Interviewer: How does an antibody grip a surface crowded with glutamates but interrupted by an arginine, a histidine and cysteines? That is the problem posed by this bacterial HMA domain-containing protein.

The target: MIRVSVEGMSCEHCVRSVQEALESLEGIASVSVSLEDGAALVEGQVSDDAIRAVLEEEEYVVPAIVRS

The starting antibody Fv: VH: EVQLQESGPGLVKPSETLSLTCTVSGFTMTVRRFSWVRQPPGKGLEWLGVMYRMDSPEYNSVFKSRLTISKDNSKNQVSLKLSSVTAADTAVYYCARDVMHTMEKSYWGQGTLVTVSS VL: DIVLTQSPDSLAVSLGERATINCRASESVQFKDEKSLHWFQQKPGQPPKLLIYRASNRASGIPDRFSGSGSRTDFTLTISSLQAEDVAVYYCHQSFKIVMTFGGGTKVEIK

Co-folded model of the target and the binder:
Amino acid sequence: MIRVSVEGMSCEHCVRSVQEALESLEGIASVSVSLEDGAALVEGQVSDDAIRAVLEEEEYVVPAIVRS
Amino acid sequence: EVQLQESGPGLVKPSETLSLTCTVSGFTMTVRRFSWVRQPPGKGLEWLGVMYRMDSPEYNSVFKSRLTISKDNSKNQVSLKLSSVTAADTAVYYCARDVMHTMEKSYWGQGTLVTVSS
Amino acid sequence: DIVLTQSPDSLAVSLGERATINCRASESVQFKDEKSLHWFQQKPGQPPKLLIYRASNRASGIPDRFSGSGSRTDFTLTISSLQAEDVAVYYCHQSFKIVMTFGGGTKVEIK
């Protein structure tokens, strides 16, 4: 389980954009984005660098990635 | 810089399909969302739909049964098809990159008039 | 769908005077402090041009006589000193929900 903190989500388009950016990555098993939590929960074999790169491409700031 | 340009036939016969293409100039625009908006002569703006990163369009419910939005990332193009047109579909059609959560800019094409007439 | 209702439909204002345009949303367009309500200006024969984004932020190149305010469902665009080049139709626009909408427009003219 990977928890990705995402700053700047404020609308349904934001949630959809973050969801689809993460789903585009190789090795993704599932993605769940929460507007209320300001975060995405990710399952899969994916690096922190790949997660950061794709979300920064969508112009979001990723303050933290926590693996459990 | 980003430029958007609509293209397609200016005249479409009733009951046929209106088909437009928006070509995006700029090296980094393939991941952005793009909208189609139209404006009947003398009337207001109508949002038609949006295309997201993973070929996953969403449509205005009024048009959903007649509307198809698609894209081709290799050509930097977003396309619109509206089937079974009537005179009510006569409008200027715009493609646009709508307001992003971080952007202080919005990008619109110049628009293209499509007239539905026999 | 979120319906945006603009008032008035048209407005005649003397040069140098204040113009005020209202937009009411049928449901809130705000999450926390962020307001997904925007204002566009459209002159004849031109595409819409972004004036104000997220209720109160001027877009790049927009003169400071344009300002926006409001929250949740009630928003206002103000032109503090109307200029001749401000004759246009003004639209509010929400990008809060997937199905985005525009207000009906407000035509601003010189009195």

Designer: All structures and binding outcomes here are computed predictions, not measurements. Numbering is sequential along each chain. HC and LC mark the binder's heavy and light chains, and unmarked residues belong to the target.

Interviewer: Take HC M54L with LC F31A/M100H. HC Met54 touches Glu20 and Ser24, LC Phe31 covers Ser10, Leu35 and Glu36, and LC Met100 meets His13.

Designer: Predicted binding is greatly reduced. The leucine keeps the old contacts, but the alanine reaches only Leu35 and the histidine just grazes His13. LC backbone hydrogen bonds to Glu12 and His13 also disappear, so the damage probably lies on the LC side.

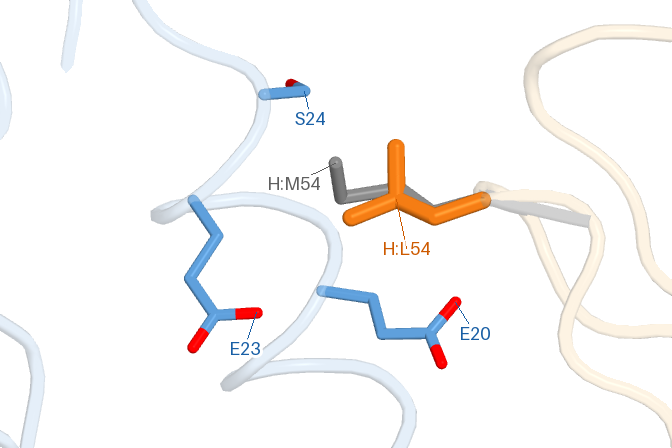
HC M54L beside Glu20 and Ser24, with the old side chain gray, the new one orange and target residues blue. These views use one predicted model apiece and draw its polar contacts as dashes; the text goes by what most predictions agree on, which may be fewer bonds.

Interviewer: What about HC M54Y/S56H with LC I98R? HC Ser56 hydrogen-bonds to Arg16 and Glu20, while LC Ile98 holds Glu12 and His13.

Designer: The calculation strongly disfavors it. The tyrosine loses the backbone bond to Glu20, and the histidine no longer bonds to Arg16. The new arginine sits near Arg16, where repulsion is plausible.

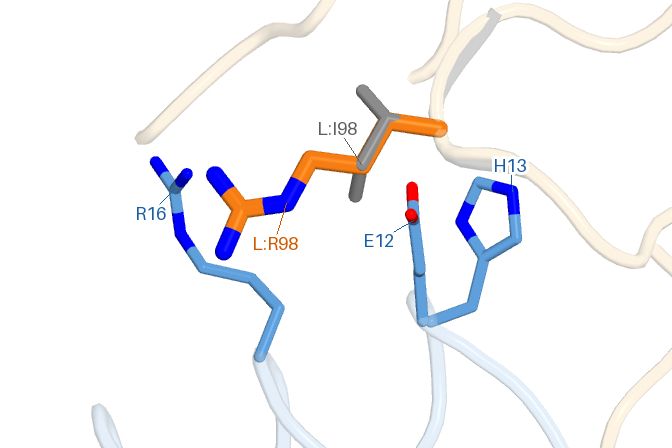
LC I98R with Glu12, His13 and Arg16.

Interviewer: And HC Y52K/H101Y with LC I98N? HC Tyr52 bonds to His13 and lies against Arg16; HC His101 bonds to the Glu59 backbone and touches Tyr60.

Designer: The predicted effect is strongly negative. No reliable binding arrangement emerges, so contacts cannot explain it.

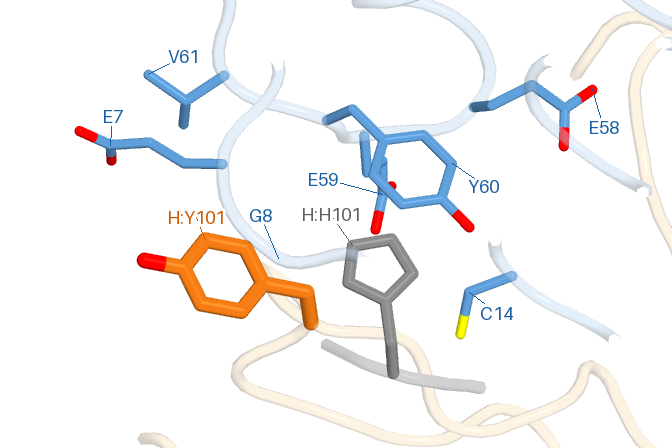
HC H101Y near Glu58, Glu59 and Tyr60.

Interviewer: Suppose those same positions become HC Y52F/H101P and LC I98S?

Designer: That is a much poorer predicted binder. The phenylalanine still meets His13 and Arg16, and the proline Tyr60, but the serine only brushes the target and several bonds to Glu59 vanish. Looser contact in both regions may contribute.

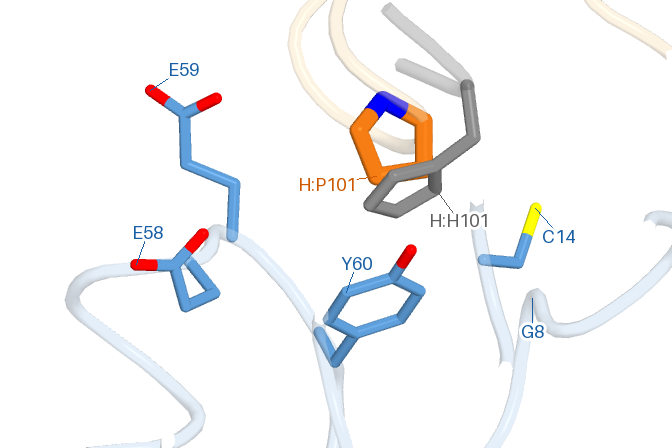
HC H101P near Glu59 and Tyr60.

Interviewer: Consider HC M54L/M100H with LC K32R. HC Met54 rests on Glu20 and Ser24, whereas HC Met100 hardly reaches Glu58 and LC Lys32 skims Glu36.

Designer: Predicted binding is improved, and this mutant becomes the current lead. The HC contacts stay much the same, while the arginine hydrogen-bonds to the Glu36 backbone. That bond may help, though no replacement is isolated.

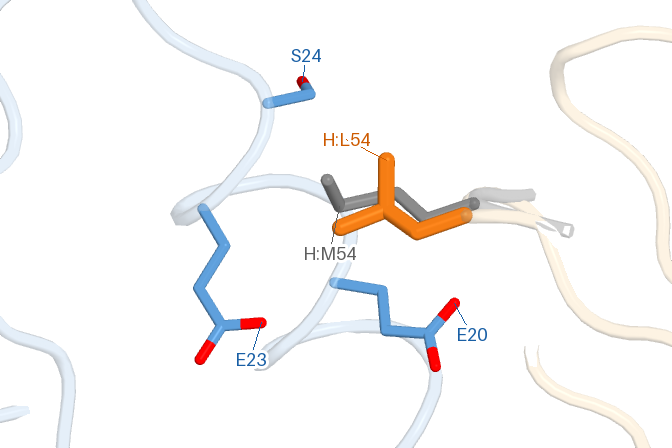
HC M54L with Glu20, Glu23 and Ser24.

Interviewer: From that lead, what does HC Y52E/E58W with LC S36Q do? HC Tyr52 and HC Glu58 both contact Arg16, the latter through a salt bridge. LC Ser36 grazes Ser10 and Cys11.

Designer: It sharply reduces predicted binding. The glutamine bonds to Ser10, but the salt bridge is gone and the new glutamate approaches Glu20. The charges probably match less well.

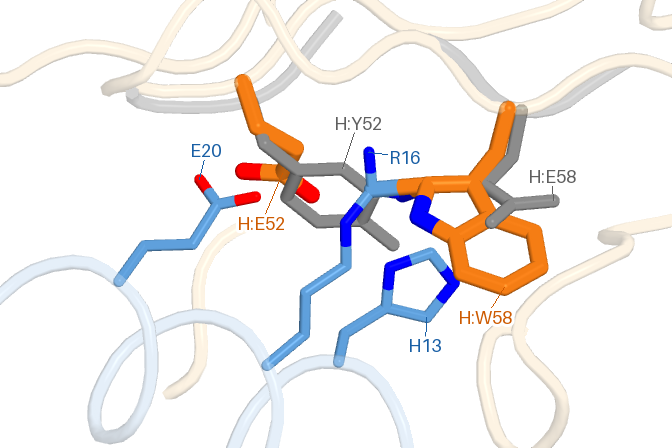
HC Y52E/E58W with His13, Arg16 and Glu20.

Interviewer: How about HC R53S/L54N with LC F96S? HC Arg53 bridges to Glu57 and Glu58, HC Leu54 touches Glu20 and Ser24, and LC Phe96 covers Cys11.

Designer: It is heavily disfavored by the calculation. The modelled complex is too uncertain to read, although losing both charge pairing and nonpolar bulk could be costly.

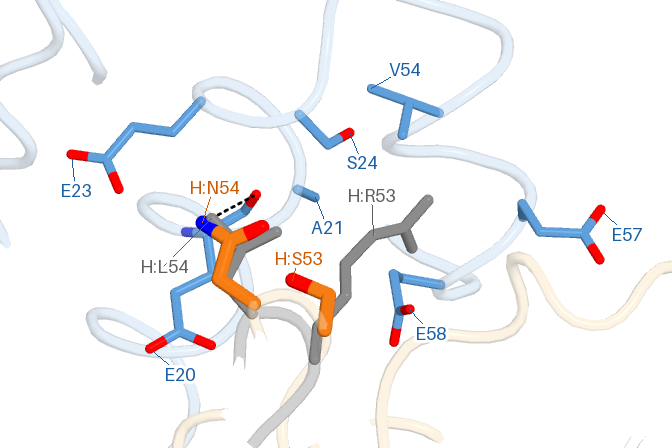
HC R53S/L54N near Glu20, Ser24, Glu57 and Glu58.

Interviewer: And HC R33P/H100P with LC F31A? HC Arg33 leans on His13, HC His100 skims Glu58, and LC Phe31 spans Ser10, Leu35 and Glu36.

Designer: The predicted effect is negative. HC Pro33 leaves His13, though HC Pro100 reaches it and Cys11. The alanine again keeps only Leu35, so lost coverage may outweigh the gains.

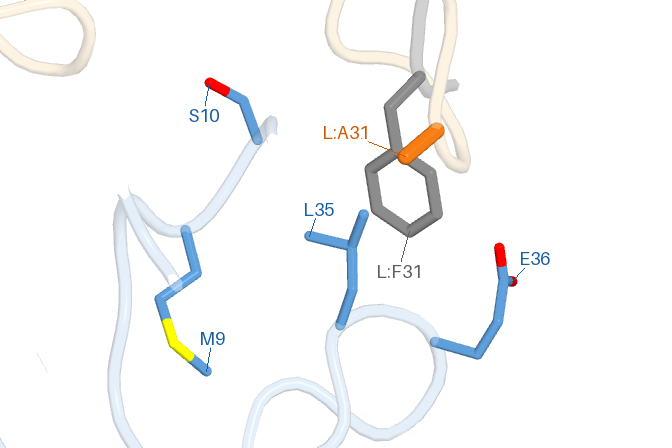
LC F31A with Ser10, Leu35 and Glu36.

Interviewer: What of HC Y52W/S56N with LC I98G? The old residues bond to Glu12, His13, Arg16 and Glu20 along one helix.

Designer: Predicted binding falls steeply. The tryptophan contacts His13 and Arg16, but the asparagine keeps only a backbone bond to Arg16, and the glycine lets go of Glu12. That helix seems less securely held.

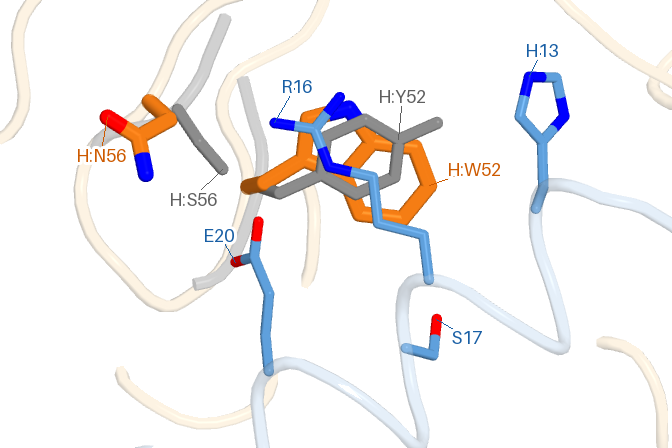
HC Y52W/S56N with His13, Arg16 and Glu20.

Interviewer: Take HC S56G/H101Y with LC F31Y. The serine bonds to Arg16 and Glu20, the histidine to Glu59, and the phenylalanine lies over Ser10, Leu35 and Glu36.

Designer: This is a far poorer predicted binder. Its placement on the target is uncertain, leaving the cause open.

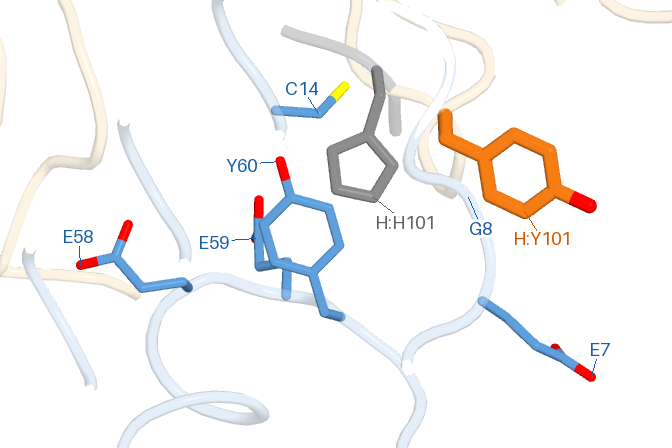
HC H101Y near Gly8, Glu59 and Tyr60.

Interviewer: How does HC Y52K/T102F with LC F96K fare? The tyrosine bonds to His13, the threonine to Glu59, and the phenylalanine covers Cys11.

Designer: The calculation strongly disfavors it and offers no trustworthy contacts. A lysine near Arg16 might be repelled, but that is conjecture.

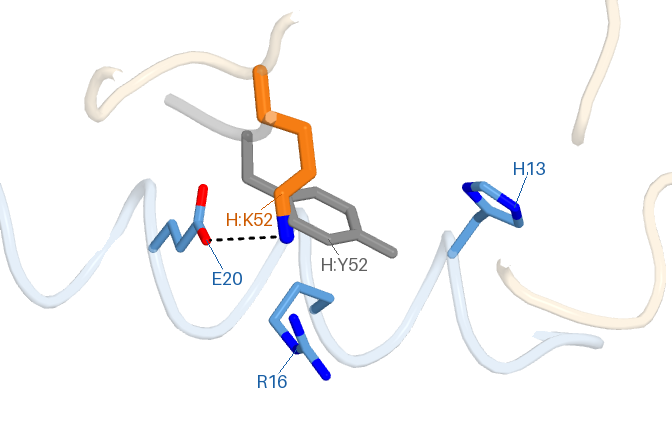
HC Y52K with His13, Arg16 and Glu20.

Interviewer: Consider HC E58K/H100Q with LC K97Y. HC Glu58 pairs with Arg16, HC His100 grazes target Glu58, and LC Lys97 contacts Glu12 and His13.

Designer: Predicted binding is reduced. The tyrosine preserves those contacts, and the glutamine makes no lasting one. HC Lys58 turns a salt bridge into neighbouring positive charges, the likeliest cost.

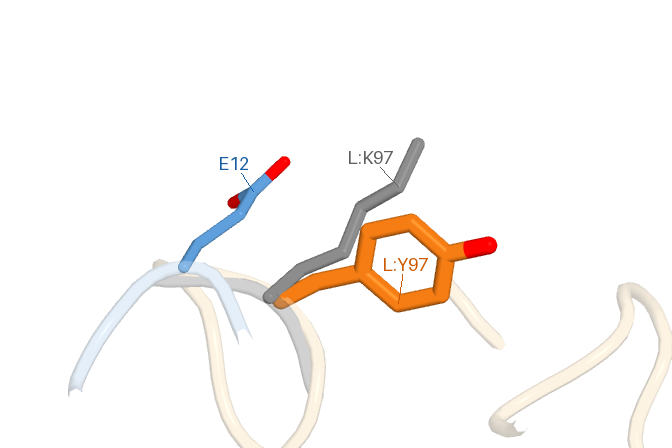
LC K97Y beside Glu12.

Interviewer: And HC L54Y with LC S36M/I98R? The leucine touches Glu20 and Ser24, the serine skims Ser10 and Cys11, and the isoleucine holds Glu12 and His13.

Designer: The predicted effect is strongly negative. The methionine meets Cys11, but HC Tyr54 and HC Arg53 lose their backbone bonds to Glu20, perhaps because the ring is too bulky. LC Arg98 again approaches Arg16.

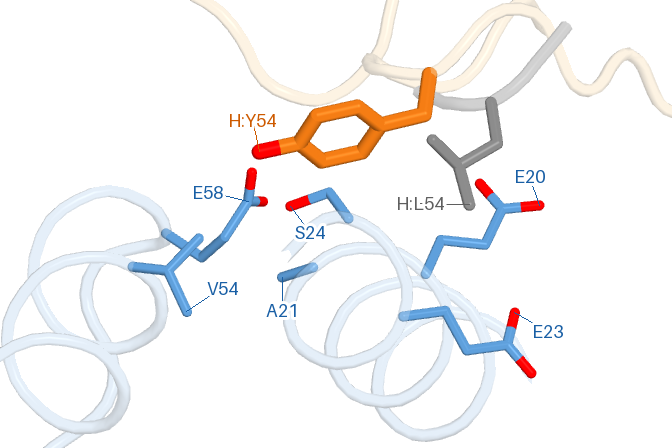
HC L54Y with Glu20, Ala21 and Ser24.

Interviewer: What about HC L54I/E58D with LC F96Y, at the contacts with Glu20, Arg16 and Cys11 respectively?

Designer: It is a poorer predicted binder. The shorter aspartate keeps the salt bridge without lying against Arg16. The other contacts persist, so they explain little.

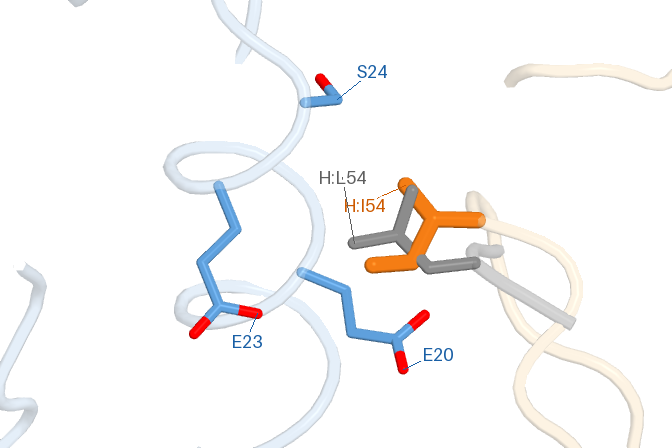
HC L54I with Glu20 and Ser24.

Interviewer: Take HC D55S/H101N with LC F31V. HC Asp55 has no stable partner, HC His101 meets Glu59 and Tyr60, and LC Phe31 covers Ser10, Leu35 and Glu36.

Designer: The calculation disfavors it. The serine stays unengaged, the asparagine turns toward Gly8, Ser10 and Cys14, and the valine misses Glu36. The new contacts apparently fail to repay those lost.

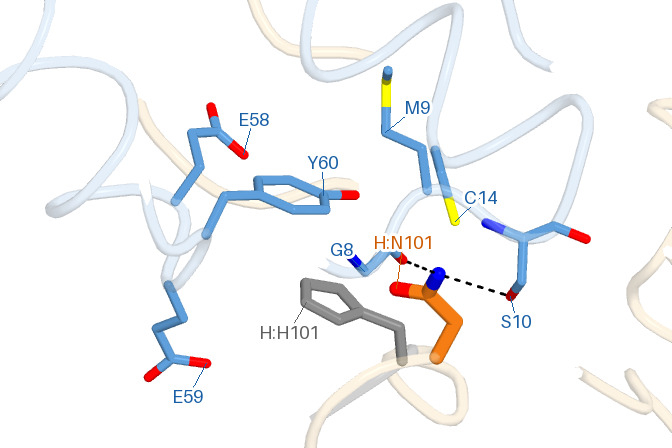
HC H101N with Gly8, Ser10, Cys14 and Glu59.

Interviewer: And HC S56L with LC F96L/I98L? The serine bonds to Arg16 and Glu20, while the LC pair lines Cys11 through His13.

Designer: Predicted binding is reduced. The LC leucines keep most contacts, but a backbone bond to His13 goes, and HC Leu56 cannot make serine's side-chain bonds. Either loss could matter.

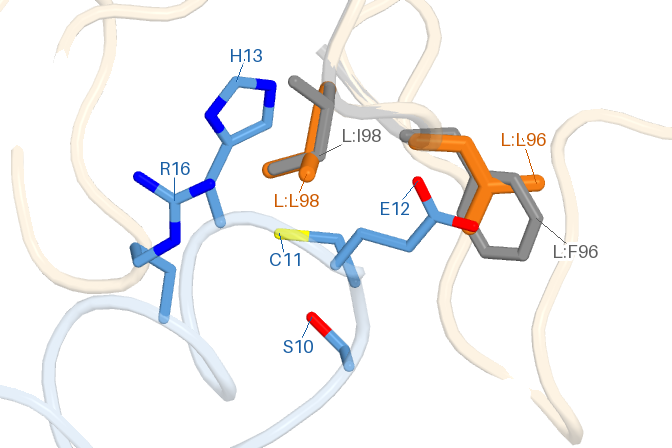
LC F96L/I98L with Cys11, Glu12 and His13.

Interviewer: What about HC M29Y/V31I with LC S36N? HC Met29 has no lasting contact, HC Val31 touches Glu57, and LC Ser36 grazes Ser10 and Cys11.

Designer: It is favored by the calculation and becomes the current lead. The tyrosine takes over the Glu57 contact as the isoleucine disengages, and HC Arg32 gains salt bridges to Glu57 and Glu58. The asparagine bonds to both backbone and side chain of Ser10. Both regions may contribute.

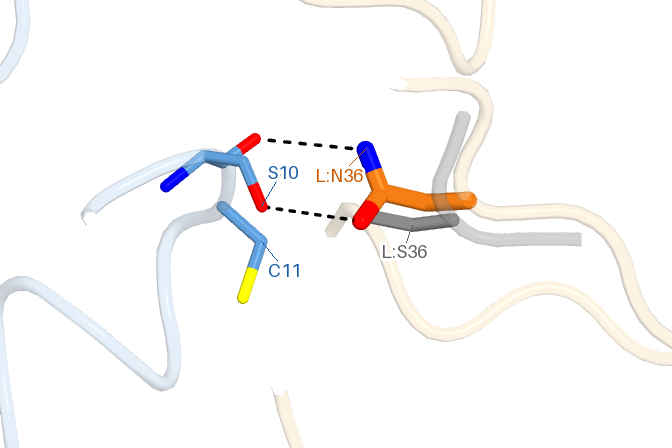
LC S36N with Ser10 and Cys11.

Interviewer: On that lead, what does HC Y52F/D98F/H101P do? The tyrosine bonds to His13, the histidine to Glu59 and Tyr60, and the aspartate has no steady target partner.

Designer: Predicted binding is essentially unchanged, so the lead stays. HC Phe52 and HC Pro101 rest against the old partners without hydrogen bonds, HC Phe98 stays unengaged, and HC Arg33 gains a bridge to Glu58. This hints that LC I98S hurt the earlier mutant containing HC Y52F/H101P, though the backgrounds differ.

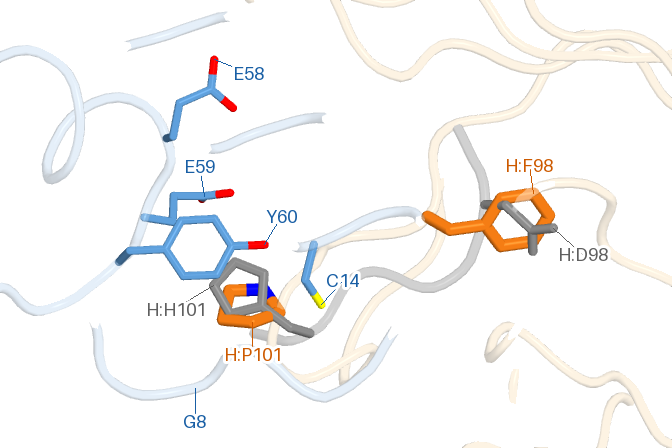
HC D98F/H101P with Glu58, Glu59 and Tyr60.

Interviewer: Which design comes out best overall?

Designer: The one carrying HC M29Y/V31I/M54L/M100H and LC K32R/S36N. It is a better predicted binder than the start, with a confidently modelled interface.

Its sequence: VH: EVQLQESGPGLVKPSETLSLTCTVSGFTYTIRRFSWVRQPPGKGLEWLGVMYRLDSPEYNSVFKSRLTISKDNSKNQVSLKLSSVTAADTAVYYCARDVHHTMEKSYWGQGTLVTVSS VL: DIVLTQSPDSLAVSLGERATINCRASESVQFRDEKNLHWFQQKPGQPPKLLIYRASNRASGIPDRFSGSGSRTDFTLTISSLQAEDVAVYYCHQSFKIVMTFGGGTKVEIK

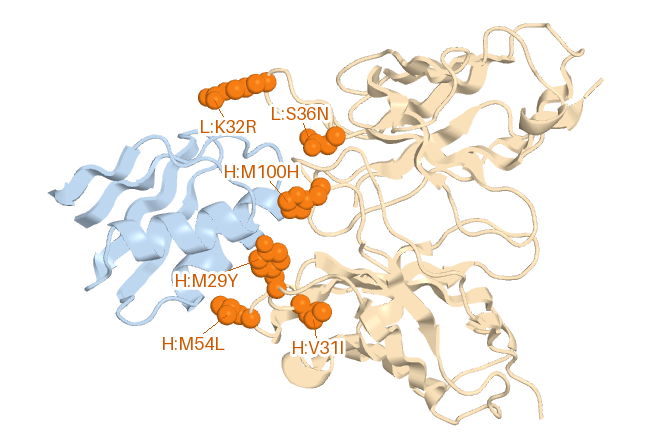
The whole final complex, with the target pale blue, the binder pale orange and side chains that differ from the start as orange spheres.

Interviewer: So what does this target want from a binder?

Designer: The predictions favor matching charge locally: arginines at HC 32 and 53 for Glu57 and Glu58, arginine at LC 32 for Glu36, and glutamate at HC 58 for Arg16. They favor compact hydrogen-bonding groups too, with HC Ser56 facing Glu20 and LC Asn36 facing Ser10.

Packing comes from HC Tyr29 on Glu57, HC Leu54 by Glu20, LC Phe31 over Leu35, LC Phe96 on Cys11, and LC Ile98, whose backbone also holds Glu12 and His13. HC 52 appears to suit tyrosine or phenylalanine, and HC 101 histidine or, in one setting, proline.

Disfavored mutants often put positive charge beside Arg16, place tyrosine at HC 54, or shrink the LC packing residues. Because the replacements come in groups, each single-position preference remains an inference.